Substitutions in a minibinder against the CRAL-TRIO domain of protein prune homolog 2

The starting design is a helical minibinder of 94 residues, modelled against a largely hydrophobic, mostly helical patch on the CRAL-TRIO domain of human protein prune homolog 2. All structures here are computed, and every outcome is inferred from them rather than measured.

Target sequence: DMKVIEPYRRVISHGGYYGDGLNAIIVFAACFLPDSSRADYHYVMENLFLYVISTLELMVAEDYMIVYLNGATPRRRMPGLGWMKKCYQMIDRRLRKNLKSFIIVHPSWFIRTILAVTRPFISSKFSSKIKYVNSLSELSGLIPMDCIHIPESIIKLDEELR

Starting binder sequence: GKLTREEMAELMLKLLGEFYSNPPEEYEEEPKRFFRLLLRAFKKGNQEMFSVILEKGKRYYAGNIRKLVEEAEKYVRENDDDDEDDEEIDAIFN

The predicted pose of the binder on its target:
């Protein structure tokens, strides 16, 4: 149901390319996720999962990386562990081969703990691709930033962390 | 007794999820201190220590979280004779 997820489509976007021009940068901005206070939250998140996976499949033709913007994400917009697990399983099953890097920007102790606990149980190929960066400056040292749209709230957070 | 690594992970993730859904508003550092101990026991595979710490965590929302964390820390000091540092844990919680 595309109508229900229309306000949240910007949660996933194409951030341009890196390397020799064939490696896509896929940006996931957690701060744009639906607020869990919504009455229809579960239904919205079910449809959003399908949208995110299908959009990811359409965006990648060759090698790709994912930039997960974790910063400035209110607790109410953090997805549930079950939802995150479904995303991991689908990516690992269908898209793992071409995934080169999974960069988490402004990681919290919560997400780092989740990853530390789950690391023995996710594929070693996927796990080895996870990187943390604590600033947009650090991110810019890894990838070209010219086509990546960073939400204003994350820019403000990044300036405050300096 | 017989907790597997997978069972410990599932239990820890369940408790993390419950904390995420209903965090105690006035206790910001106590959850970090608690989960540091639990993650350390998990990574070492110390299922007895993990179980004792986990049982204290189940009472987290029923009682005084600071006292429960202090009891867990005391238990670990008295029962863990492995002083080995863990860079990942330090990076998460320091």
């Amino acid at each position: 149901d595309m109508k229900v997820i229309e306000p949240y489509r910007r949660v996933i976007s194409h951030g341009g390319y890196y390397g020799d021009g064939l490696n896509a940068i896929i940006v996931f901005a957690a701060c744009f996720l639906p607020d869990s206070s919504r009455a229809d939250y579960h239904y919205v998140m079910e449809n959003l999962f399908l949208y995110v996976i299908s959009t990811l499949e359409l965006m990648v033709a060759e090698d790709y990386m994912i930039v997960y913007l974790n910063g400035a994400t209110p607790r109410r917009r953090m997805p549930g562990l079950g939802w995150m697990k479904k995303c991991y399983q689908m990516i690992d099953r269908r898209l793992r081969k071409n995934l080169k890097s999974f960069i988490i920007v402004h990681p919290s102790w919560f997400i780092r703990t989740i990853l530390a606990v789950t690391r023995p149980f996710i594929s070693s190929k996927f796990s080895s691709k996870i990187k943390y960066v604590n600033s947009l400056s650090e991110l810019s040292g890894l990838i070209p930033m010219d086509c990546i749209h960073i939400p204003e709230s994350i820019i403000k957070l990044d300036e405050e962390l300096r | 007794g017989k907790l597997t690594r997978e069972e410990m992970a599932e239990l820890m993730l369940k408790l993390l999820g419950e904390f995420y859904s209903n965090p105690p508003e006035e206790y910001e550092e106590e959850p970090k201190r608690f989960f540091r101990l639990l993650l350390r026991a998990f990574k070492k595979g110390n299922q007895e220590m993990f179980s004792v710490i986990l049982e204290k965590g189940k009472r987290y929302y029923a009682g005084n979280i600071r006292k429960l964390v202090e009891e867990a820390e005391k238990y670990v000091r008295e029962n863990d004779d492995d002083d080995e540092d863990d860079e990942e844990i330090d990076a998460i919680f320091n």

Binder helix 1 runs along the patch: Arg5, Glu6 and Ala9 meet target Phe121, while Met12, Leu13 and Leu16 cover the target stretch from Phe110 to Thr118. Binder Tyr20 hydrogen-bonds to the backbone of target Arg75 and Met78. Helices 2 and 5 gather around target Trp109, and binder Glu88 forms a salt bridge with target Arg119. Each design is made from, and compared with, the best binder so far, called the template.

The pair p.Arg5Lys/p.Met12Phe is expected to weaken the complex greatly. In the template, binder Arg5 rests against target Phe121 and Met12 against target Val117. The variant cannot be placed reliably on the target, so there are no new contacts to interpret, and neither substitution can be blamed alone.

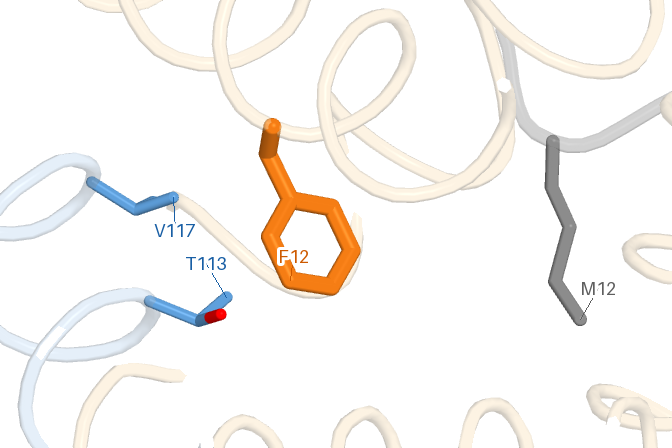
Binder p.Met12Phe beside target Thr113 and Val117, with the old binder laid onto the new pose, the old side chain gray, the new one orange and target residues blue. These views use one predicted model apiece and draw its polar contacts as dashes; a bond that most other predictions lack is treated as absent in the text.

With p.Phe42Tyr/p.Ala91Tyr, predicted binding is on par with the template. Tyr42 in helix 2 keeps the contact with target Val117 and adds a hydrogen bond to its backbone. In helix 5, where alanine only grazed target Arg112, Tyr91 lies against target Arg112 and Tyr132 and makes a backbone hydrogen bond to the arginine. The added contacts bring no clear benefit, and the template stays.

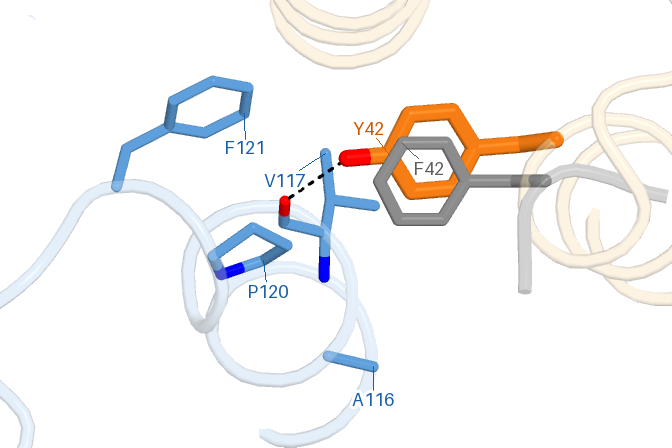
Binder p.Phe42Tyr with target Ala116, Val117, Pro120 and Phe121.

The computed annotation for p.Lys43Glu is probably affinity-reducing. Lys43 in helix 2 has no lasting contact with the target, and the glutamate only brushes target Ala116. The charge reversal may matter, but the contacts do not explain the result.

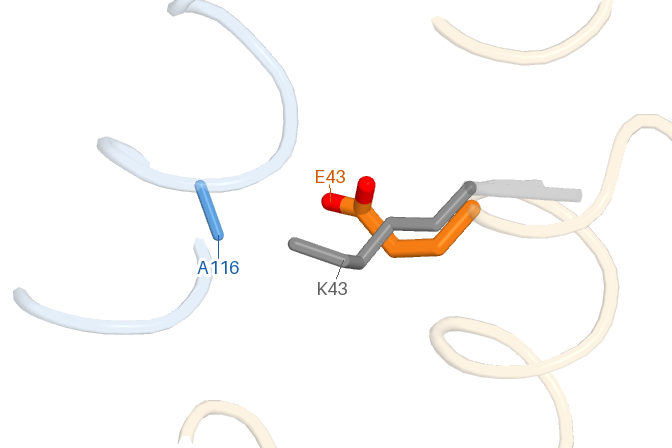
Binder p.Lys43Glu with target Ala116.

My prediction is that p.Leu13Met/p.Ile92Tyr weakens binding greatly. Met13 in helix 1 keeps target Ile114 and Val117 but trades Thr118 for Leu81. In helix 5, Ile92 sits against target Trp109 and Arg112, whereas Tyr92 meets Ala116 instead, and the salt bridge from binder Glu88 disappears. A ring may fit the isoleucine's site poorly, although the methionine could also contribute.

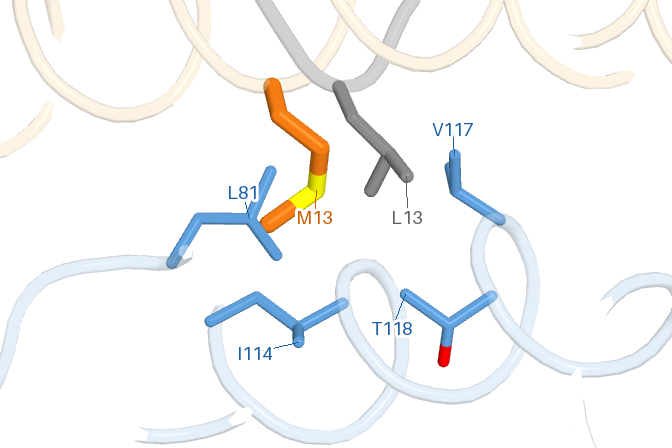
Binder p.Leu13Met with target Leu81, Ile114, Val117 and Thr118.

The pair p.Leu13Gln/p.Tyr20Ile is expected to weaken the complex. Gln13 gains a hydrogen bond to target Thr118 but leaves Ile114, and it brings a polar amide into hydrophobic surroundings. Ile20, further along helix 1, still touches target Met78 and Phe110 but loses Arg75 and the tyrosine's hydrogen bonds to the target backbone. This design does not separate the two effects.

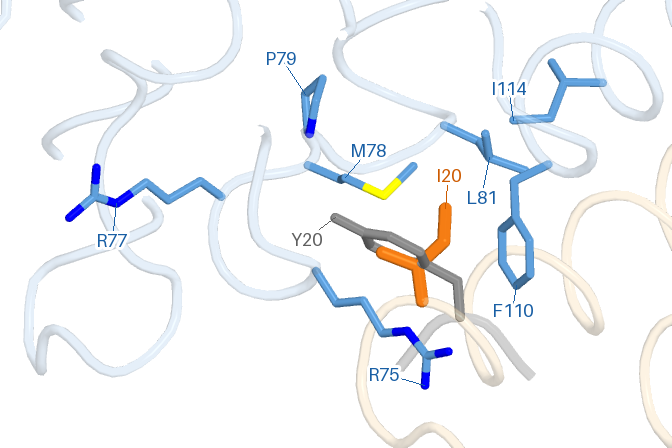
Binder p.Tyr20Ile with target residues including Arg75, Met78 and Phe110.

With p.Lys2Glu/p.Gly63Ser, the binder is predicted to match the template. Both positions lie in binder loops and have no steady hold on the target before or after, which fits the lack of change. Neither is kept from this design.

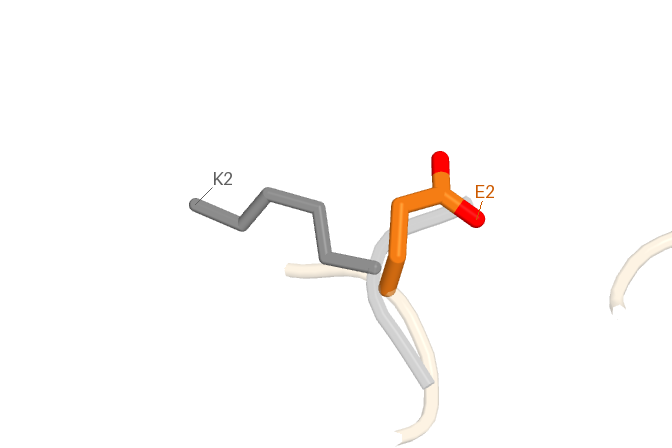
Binder p.Lys2Glu, with no target residue close enough to draw.

The computed annotation for p.Met12Phe/p.Gly63Ser is slightly affinity-enhancing. Where Met12 reached only target Val117, Phe12 also covers Thr113, though binder Leu13 loses target Thr118. Ser63 stays clear of the target, so the broader ring is the more plausible cause, without being isolated. Phenylalanine can evidently fit here, which suggests that its earlier poor showing involved p.Arg5Lys or the combination. This design becomes the template.

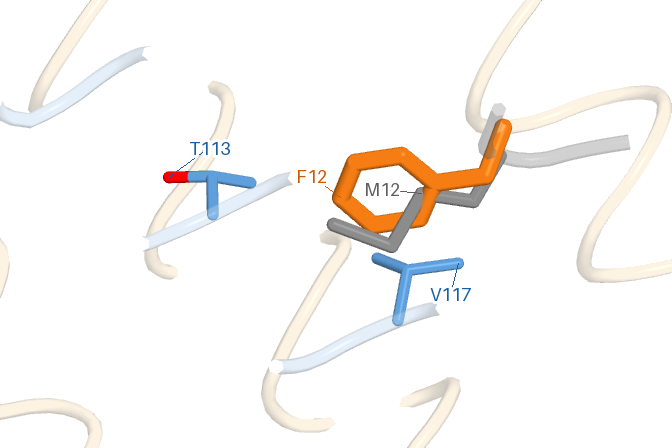
Binder p.Met12Phe with target Thr113 and Val117.

I expect p.Tyr20Trp to leave binding about unchanged. The tryptophan lies against target Arg75, Met78 and Phe110, as the tyrosine does in the present template. Elsewhere, binder Leu13 exchanges target Ile114 for Thr118, and binder Arg5 leaves target Phe121. The larger ring seems tolerated without offering anything extra, so Tyr20 stays.

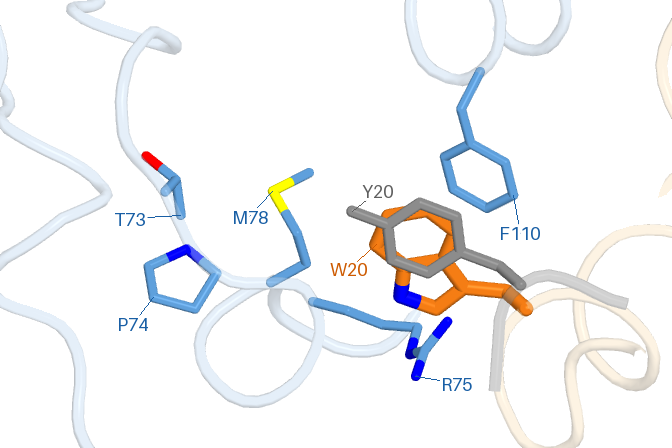
Binder p.Tyr20Trp with target Thr73, Pro74, Arg75, Met78 and Phe110.

The substitution p.Gly17Gln is expected to strengthen the complex. Gly17 in helix 1 has no side chain and no stable target contact, whereas glutamine reaches target Leu81. It probably fills unused space at the interface, and replacing glycine may also steady the helix. As the only change, it earns the credit, and Gln17 enters the template.

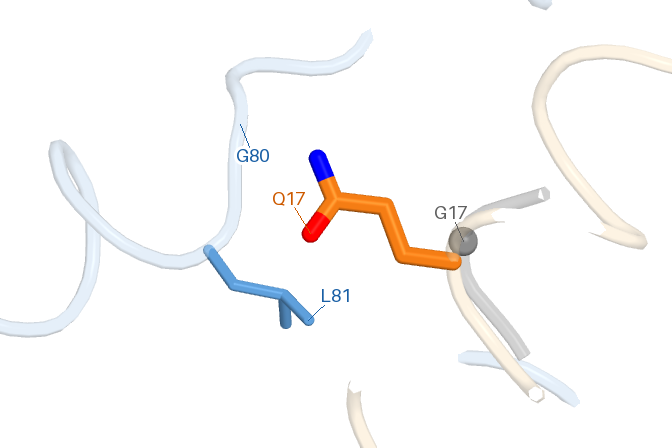
Binder p.Gly17Gln with target Gly80 and Leu81.

With p.Glu6Phe, modelled binding is level with the template. Either side chain, near the start of helix 1, leans on target Phe121, so an aromatic partner appears to offer no advantage here. Binder Phe19 replaces Pro31 against target Trp109, and binder Glu88 leaves target Ala116. Glu6 is retained.

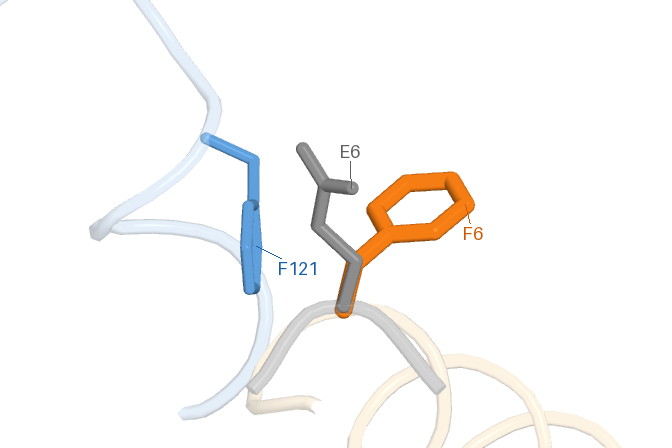
Binder p.Glu6Phe with target Phe121.

The computed annotation for p.Phe12Leu/p.Gln17Phe is affinity-neutral. Phe17 extends well beyond the glutamine's contact, lying among target Gly80, Leu81, Met84, Phe110 and Ile114. Leu12 keeps target Val117 but gives up Thr113. A gain at one position may offset a loss at the other, though the pair alone cannot show this. The template is unchanged.

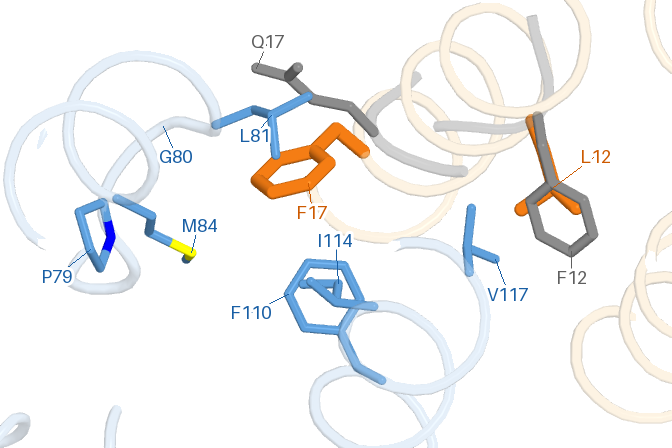
Binder p.Phe12Leu/p.Gln17Phe with target residues including Leu81, Met84, Phe110, Ile114 and Val117.

My prediction is that p.Glu88Asp leaves binding much the same. Glu88 in helix 5 touches target Ala116 and pairs with target Arg119, and the shorter aspartate maintains neither contact. The salt bridge therefore seems to contribute little, as is common for charge pairs near solvent. The template keeps Glu88.

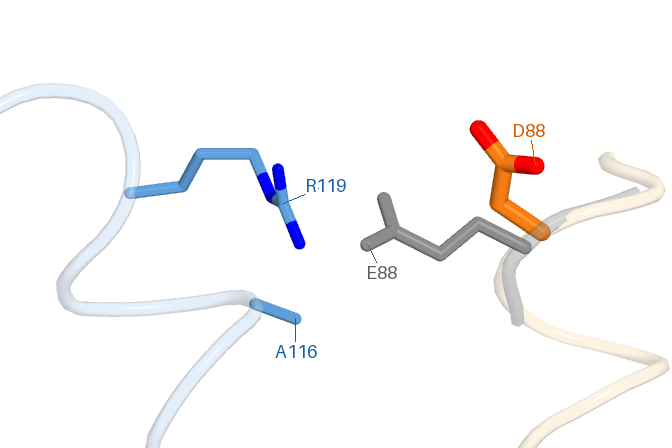
Binder p.Glu88Asp with target Ala116 and Arg119.

The pair p.Lys32Val/p.Ala91Tyr is expected to weaken the complex greatly. In the template, Lys32 of helix 2 lies along target Trp109, and Ala91 scarcely reaches target Arg112. No dependable arrangement emerges for the variant. Since Tyr91 was tolerated earlier, suspicion falls on the short, branched valine, which suits helices poorly and may not cover the tryptophan, but its effect is not isolated.

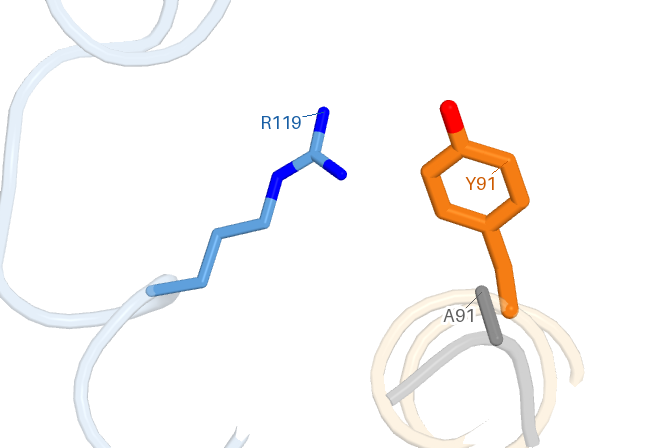
Binder p.Ala91Tyr with target Arg119, the old binder laid onto the new pose.

With p.Glu70Arg/p.Asp81Glu, the binder is predicted to be on par with the template. Binder position 70 in helix 4 and position 81 in a loop make no sustained target contact in either form. A few contacts shift elsewhere, including the loss of binder Arg5 from target Phe121, with no evident net effect. Neither substitution is carried forward.

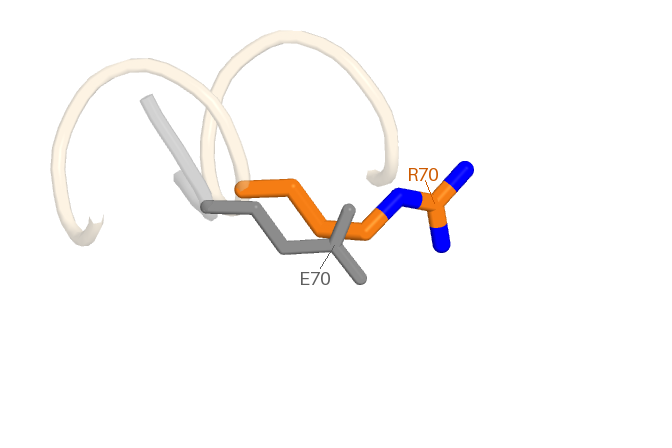
Binder p.Glu70Arg, with no target residue near enough to show.

The computed annotation for p.Tyr20Ile/p.Phe35Trp is affinity-neutral. This time Ile20 retains target Arg75, Met78 and Phe110, while Trp35 in helix 2 takes over the phenylalanine's contact with target Trp109. Position 20 apparently does not require a ring in this setting. That points toward Gln13 in the earlier design containing Ile20, although the template has changed since. Tyr20 and Phe35 remain.

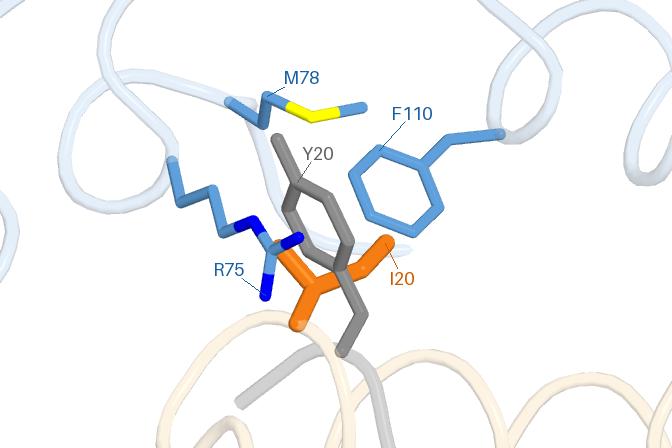
Binder p.Tyr20Ile with target Arg75, Met78 and Phe110.

I expect p.Phe12Ser/p.Ile92Glu to weaken binding greatly. The small Ser12 still meets target Val117 but no longer covers Thr113. Glu92 forms a salt bridge with target Arg112 at the cost of the isoleucine's contact with Trp109, and binder Leu39 comes away from target Ala116. Both substitutions replace hydrophobic side chains with polar ones, and the new charge pair seemingly cannot repay the lost packing.

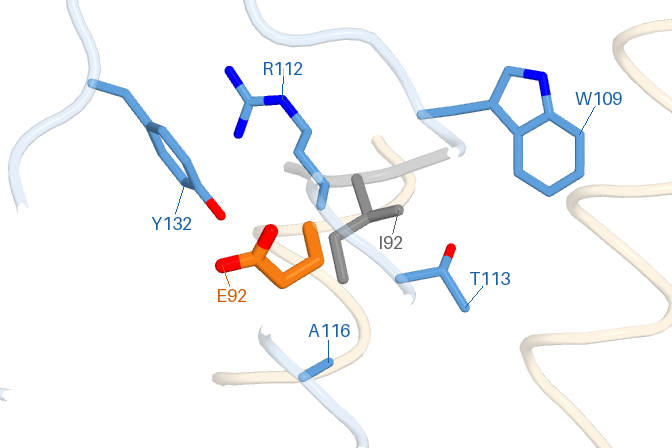
Binder p.Ile92Glu with target Trp109, Arg112, Thr113, Ala116 and Tyr132.

The pair p.Gln17Phe/p.Pro23Thr is expected to strengthen the complex. Phe17 again settles among target Gly80, Leu81, Met84, Phe110 and Ile114, now with binder Phe12 in place. In the loop after helix 1, Thr23 exchanges the proline's packing against target Arg75 for a backbone hydrogen bond, and binder Glu25 also reaches that arginine. The salt bridge from binder Glu88 is lost. Both the hydrophobic filling and the altered loop may help, and both substitutions are kept.

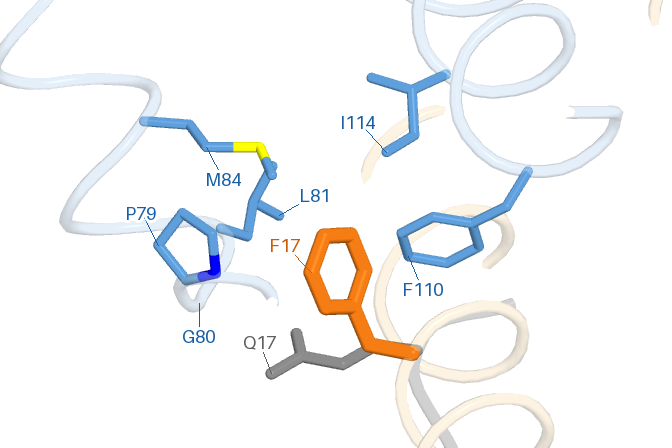
Binder p.Gln17Phe with target Pro79, Gly80, Leu81, Met84, Phe110 and Ile114.

That design is the best overall. It carries p.Met12Phe/p.Gly17Phe/p.Pro23Thr/p.Gly63Ser relative to the starting binder and is predicted to bind far better, with a confidently modelled interface.

Final binder sequence: GKLTREEMAELFLKLLFEFYSNTPEEYEEEPKRFFRLLLRAFKKGNQEMFSVILEKGKRYYASNIRKLVEEAEKYVRENDDDDEDDEEIDAIFN

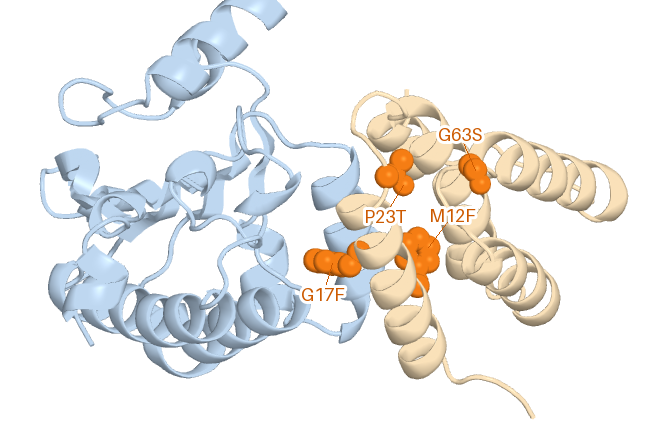
The whole final complex, with the target pale blue, the binder pale orange and side chains that differ from the start as orange spheres.

The predictions favor a continuous hydrophobic face on binder helix 1: Phe12 over target Thr113 and Val117, leucines at 13 and 16, and a side chain at 17 that reaches target Leu81. Glutamine at 17 is the only substitution shown to help on its own, while phenylalanine covers more and does better when accompanied by Phe12 and Thr23. Binder position 20 accepts tyrosine, tryptophan or, in one setting, isoleucine against target Arg75, Met78 and Phe110.

They also favor keeping target Trp109 enclosed by binder Lys32, an aromatic residue at 35, Ile92 and Phe93. Designs that replace Ile92, Leu13, Lys32 or Arg5, or put serine at 12, fare poorly, so these changes are best avoided, although each was seen only with a second substitution. Glutamate at 43 is probably unfavorable too. The salt bridge to target Arg119, an extra ring beside target Phe121 and changes far from the interface appear to count for little in predicted binding.